The site on this chitin-binding type-4 domain-containing protein from Xylariales poses a problem of mixed chemistry. Its loops and short strands set acidic and other polar groups beside small alanines and larger hydrophobic side chains, so a binder has to cover nonpolar surface while keeping the polar groups satisfied.

Target sequence: MRAITYLSLLAGVAAGCSVTGNVKTTFYGVPDNDPAGSDAIAFSCSSRGFHAGGTGTYGDPLTFASKQGSGYKQCEIVYAPYLKKYIRNEDICAACNTAEWVDVFTGNSQNGGSGQINCENQLTPDAVQSVIRDPPTNLAVDTTPLWNSGTCNTGHVYPNYTPSSYCGGGGSTPTCQTGCSWAGHCIGCSCTTYDDCSDDYICTNGACAQP

The starting design is a 66-residue minibinder: VKGADEELDFEFDSLEQLEEFIESMKENIALAEEVIKTEGSTPPPQALLEFLKKALAVAEAQLAAQ

A model of the two together, with the target as the first chain:
Amino acid sequence: MRAITYLSLLAGVAAGCSVTGNVKTTFYGVPDNDPAGSDAIAFSCSSRGFHAGGTGTYGDPLTFASKQGSGYKQCEIVYAPYLKKYIRNEDICAACNTAEWVDVFTGNSQNGGSGQINCENQLTPDAVQSVIRDPPTNLAVDTTPLWNSGTCNTGHVYPNYTPSSYCGGGGSTPTCQTGCSWAGHCIGCSCTTYDDCSDDYICTNGACAQP
Amino acid sequence: VKGADEELDFEFDSLEQLEEFIESMKENIALAEEVIKTEGSTPPPQALLEFLKKALAVAEAQLAAQ
């Protein structure tokens, strides 16, 4: 087993990882799906067939619906930092009028009626979001369902994130940089604490990073 | 499916994307039809199948307009 080949994405290969901004982010579930009361979806991307679901891991992404065409490919997996979840394009959103818009399934096939629809509105951010295309497969994941048994998990959205931080070496940030004030302690250089980093950089996951 | 009563408007960057979408829709329709025939009450509802066929027809009309 040659780790170098398997680590090409980790060894500084700028995979196709990129940020898509201006993502209107809304939610749907069984009560406001079409057909109403169903978890039916348009594409069979997984063992779930034509049923919405997913825990939000890379291996079991949460369903989203989108405007088909020049936006997301069918069955494409993206990472949504707002949710700390991987989501997959498994459905058509005919009401969506921009290519970037994601309409995210609330996590399970429960029918919570108007309470669930109200939860969808509470989860919906006022601001457009970002998603990470061709993401690393090891990003942090919150598998908590957004709606579960009468509970709206509004504490499980994460509006304060930095979109550019998810594509590590995505062709824009090499590993250990040079040319900062303290040679060997620039962006991407190894650290144990923030005191190991130049300027006002902080130590994030063992490497110096912007605050 | 969200908004099945809405007018469908698909935008593609290339003829290749449009052709890929058409082939994918044909595959999904065939799979959905087979599931309905073989599994009874668990298959996608007939309304979903009719929507998929409508979406295919819209995409085919866009291809023919090239």

It meets the target with an extended N-terminal loop and two helices. Every structure here is predicted, and every binding outcome is computed from those structures, not measured. Each variant makes one change to the incumbent, the best design so far, and that change is carried forward only if the variant ranks higher.

## L52F

L52, in the binder's second helix, rests against target A42. In terms of predicted binding, L52F makes the binder far inferior to the incumbent. The variant cannot be placed reliably on the target, which suggests that a rigid ring is too bulky here.

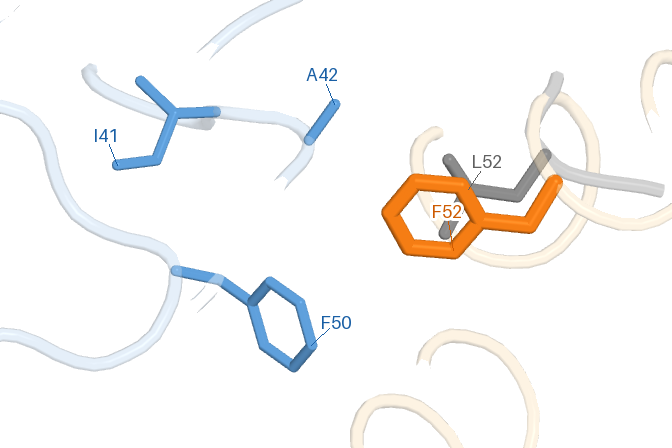
L52F beside target I41, A42 and F50, with the old side chain gray, the new one orange and target residues blue. These views use one predicted model apiece and draw its polar contacts as dashes; the text counts only contacts that most of the models share.

## P44E

P44, in the binder's second helix, makes no consistent target contact. Predicted binding with P44E improves, and the variant becomes the incumbent. Glutamate lies against target S38, although it also approaches the like charge of target D39, and binder L48 loses contact with target I41. The added packing may outweigh those costs.

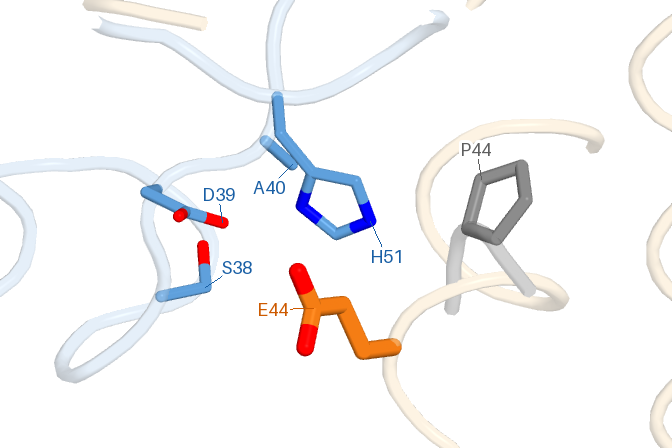
P44E near target S38, D39, A40 and H51, with the old binder laid onto the new pose.

## F21M

F21, in the binder's first helix, leans on target Q68. The F21M variant shows greatly reduced binding in the model. No dependable binding arrangement emerges, perhaps because a flexible thioether cannot replace the ring's broad, flat face.

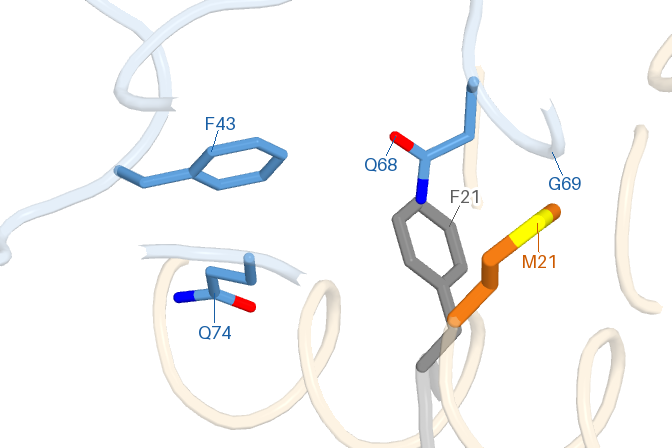
F21M with target F43, Q68, G69 and Q74.

## L48M

L48, in the binder's second helix, touches target F50. Versus the incumbent, the L48M variant is predicted to be much the weaker binder. Methionine lies along target A40, I41 and A42 instead, while binder E6, L8 and D9 lose contacts with target A95, A94 and K67, respectively. The longer side chain may shift the binder enough to loosen its loop.

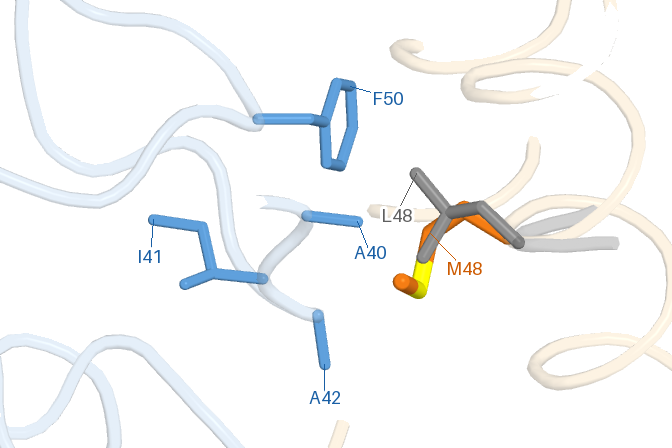
L48M with target A40, I41, A42 and F50.

## Q46R

Q46, in the binder's second helix, has no regular partner on the target. The computed outcome for Q46R, compared with the incumbent, is a wash, so glutamine stays. Arginine finds no partner either, probably because this position lies outside the interface.

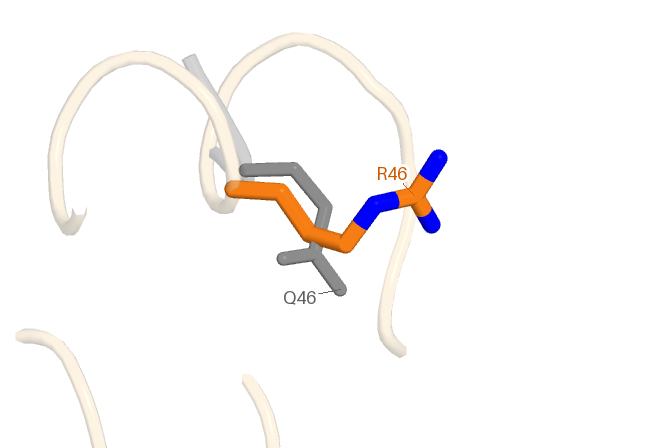
Q46R, with no target residue close enough to be drawn.

## L48W

This change returns to binder L48 and its contact with target F50. In terms of binding the target, L48W is expected to leave the binder far inferior to the incumbent. The model cannot position it with confidence, plausibly because the indole needs more room than the interface offers.

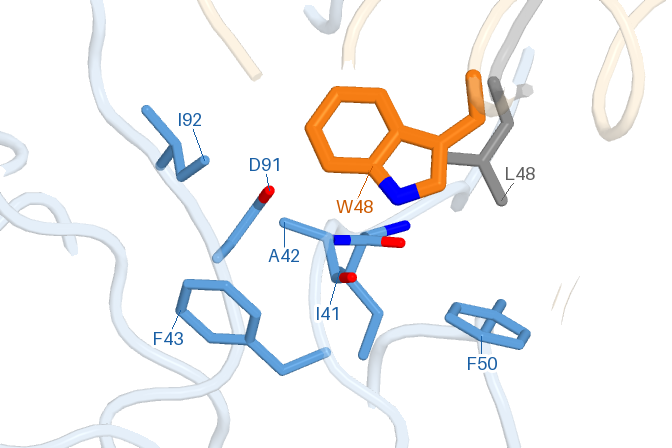
L48W among target I41, A42, F43, F50, D91 and I92.

## E44A

Binder E44 sits against target S38 and close to the acidic target D39. Modelled binding with E44A worsens. Alanine removes the like-charge pairing but only grazes target P35 and S38, suggesting that reach matters more here than relief from repulsion.

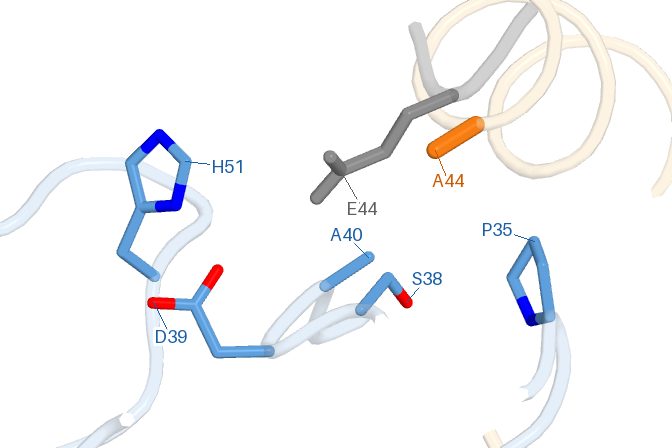
E44A near target P35, S38, D39, A40 and H51.

## D13Q

D13, in the binder's loop, contacts target S70. The D13Q variant shows reduced predicted binding. Glutamine merely brushes target G69, and binder L8 and E11 stop packing against target A94 and K67, respectively. The shorter, charged aspartate may help keep the loop aligned.

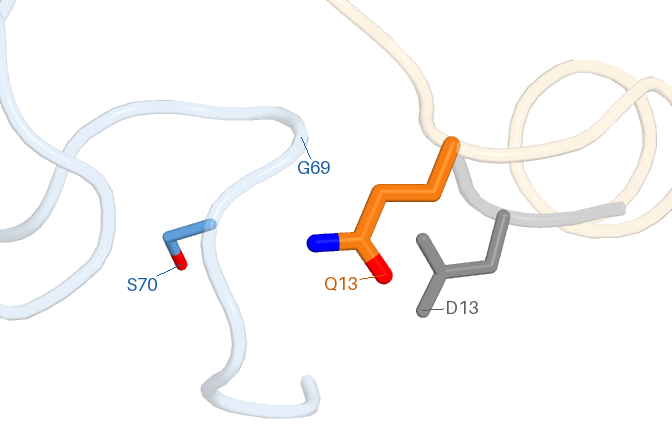
D13Q beside target G69 and S70.

## F21L

Here leucine replaces the binder ring that lies against target Q68. Versus the incumbent, the F21L variant is computed to be by far the weaker binder. As with methionine, no reliable placement results, so hydrophobicity alone appears insufficient at this position.

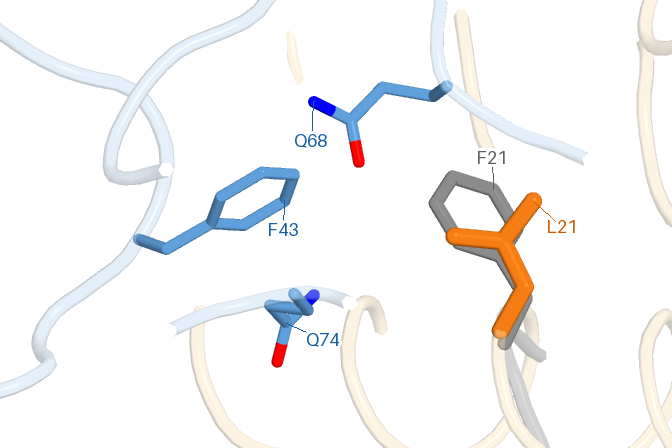
F21L near target F43, Q68 and Q74, with the variant laid onto the earlier design's pose.

## L48H

Binder L48, in contact with target F50, now gives way to a polar ring. The predicted outcome for L48H, relative to the incumbent, is a loss. Histidine touches target A40 and F50 and hydrogen-bonds to the backbone of target I41, but binder K2 loses its salt bridge to target D32 and its packing against target C93. The penalty is milder than for methionine or tryptophan, yet all three suggest that leucine's compact, branched shape fits best.

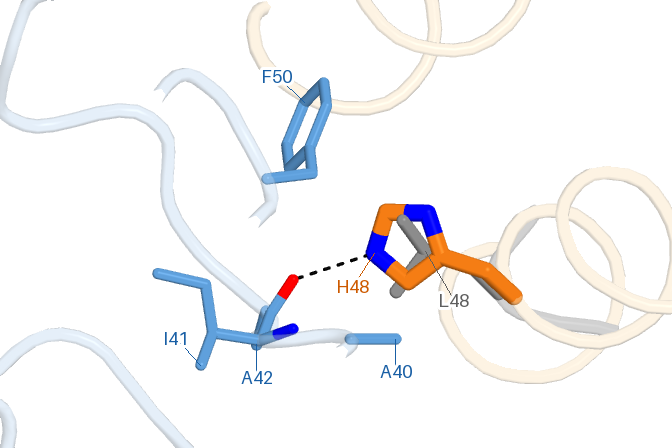
L48H with target A40, I41, A42 and F50.

## F10I

F10, in the binder's loop, presses against target Q68. In terms of modelled binding, F10I makes the binder far inferior to the incumbent. Isoleucine still reaches target Q68, while binder E6 loses target A94. These contacts hardly explain so large a drop, though a beta-branched residue might alter the loop's shape.

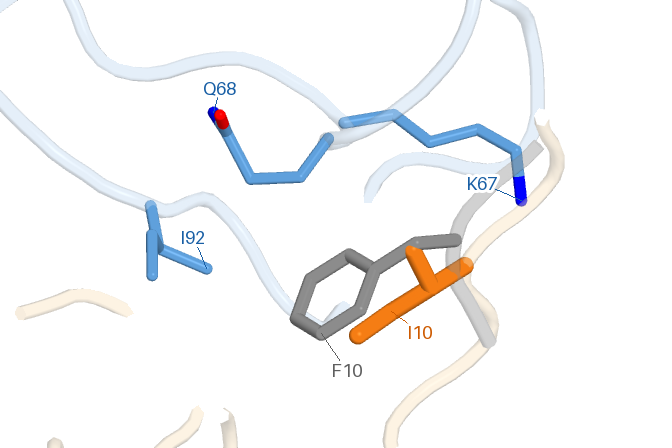
F10I beside target K67, Q68 and I92.

## F21Y

This change adds a hydroxyl to binder F21, which touches target Q68. Computed binding with F21Y worsens. Tyrosine keeps that contact, and hydrogen bonds appear from binder D13 to target S70 and from binder N28 to the backbone of target A42, but binder L8 leaves target A94. Retaining a ring probably explains why it fares better than methionine or leucine, while the hydroxyl may be awkward to accommodate.

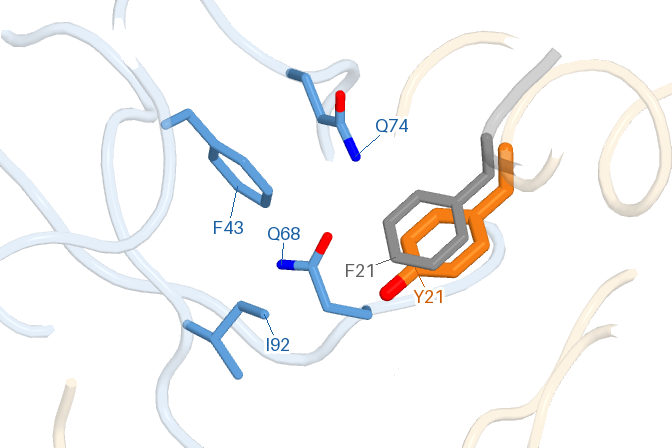
F21Y with target F43, Q68, Q74 and I92.

## E6L

E6, in the binder's loop, lies across target A94 and A95. The E6L variant shows improved predicted binding and becomes the incumbent. Leucine covers the same alanines, whose methyl groups likely suit a nonpolar neighbour better than a carboxylate that prefers water.

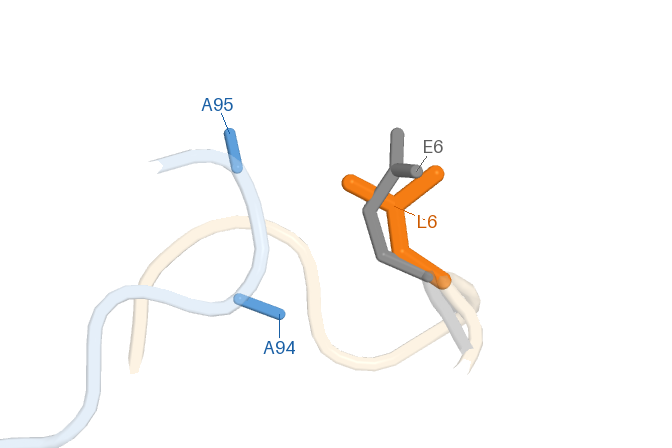
E6L beside target A94 and A95.

## A32L

A32, in the binder's first helix, meets target F50. Versus the incumbent, the A32L variant is expected to be the stronger binder, and it is carried forward. Leucine keeps the contact and probably covers more of the ring. The second helix also seems to settle: binder A47 and L48 pick up target P35 and I41, respectively, and binder E44 is no longer close to target D39.

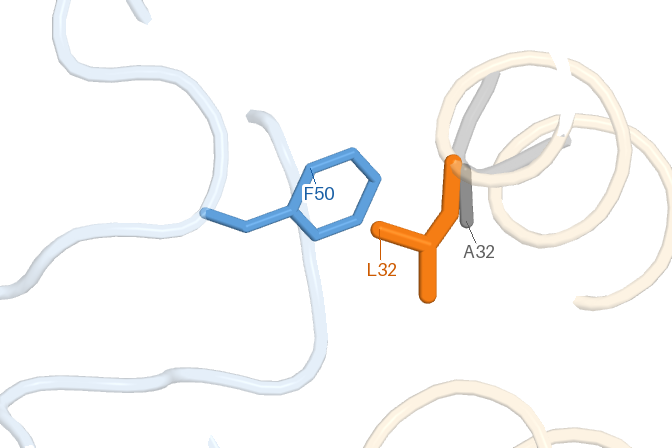
A32L beside target F50.

## F10H

Binder F10, resting on target Q68, is exchanged for a smaller, polar ring. The modelled outcome for F10H, set against the incumbent, is a large loss. Histidine turns to target N97 and hydrogen-bonds to the backbone of target C96, and binder F21 gains target I92. However, binder D9 loses its backbone hydrogen bond to target K67, binder E11 and D13 lose contacts with target S70, and binder E44 again nears target D39. Together with F10I, this suggests that the loop needs a nonpolar ring to stay seated.

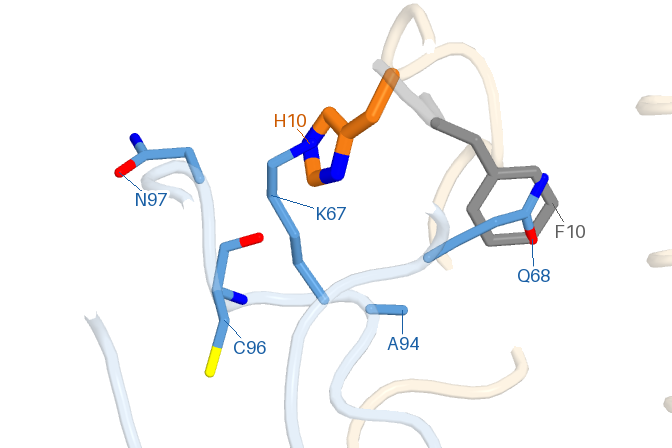
F10H near target K67, Q68, A94, C96 and N97, with the old binder laid onto the new pose.

## Q17A

Q17, in the binder's first helix, only skims target G69 and S70. In terms of predicted binding, Q17A leaves the binder on par with the incumbent, and it is not kept. Alanine makes no lasting contact, so the glutamine presumably contributes little.

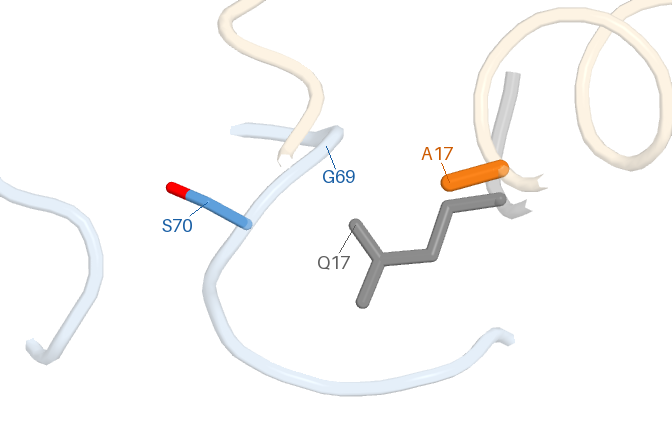
Q17A near target G69 and S70.

## What the target wants

The best design combines P44E, E6L and A32L. Its predicted interface is confident, and it ranks far above the start in computed binding.

Final sequence: VKGADLELDFEFDSLEQLEEFIESMKENIALLEEVIKTEGSTPEPQALLEFLKKALAVAEAQLAAQ

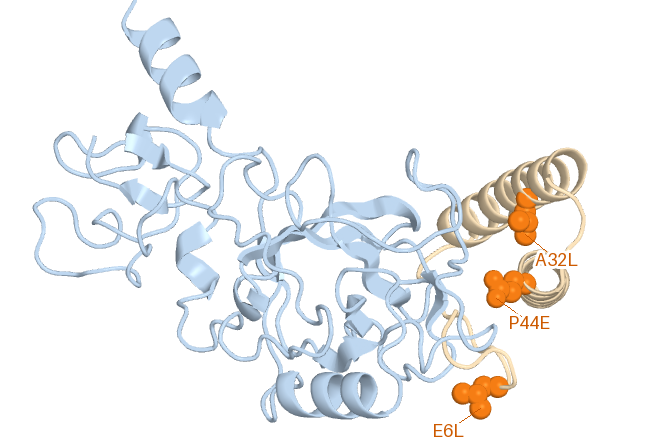
The whole final complex, with the target pale blue, the binder pale orange and the side chains from E6L, A32L and P44E as orange spheres.

The predictions favor an extended loop secured by backbone hydrogen bonds. Binder V1 pairs with target D34 and A40, binder K2 with target I92 and A94, and binder E11 with target S70. Salt bridges join binder K2 to target D103 and binder D9 to target K67. Along this loop, the models prefer leucine at 6 over the target's alanines and aspartate at 13 beside target S70.

They also favor phenylalanine at binder positions 10 and 21, both against target Q68, and leucine at 32, 48 and 52 over the patch formed by target I41, A42 and F50. Binder position 44 benefits from a side chain that reaches target S38, as glutamate does, while the changes tried at 17 and 46 make little difference.

The predictions argue against adding bulk at binder positions 48 and 52, swapping the rings at 10 and 21 for aliphatic side chains, and putting polar rings at 10, 21 or 48. In these models, a new hydrogen bond does not rescue a change that also costs the N-terminal loop its existing contacts.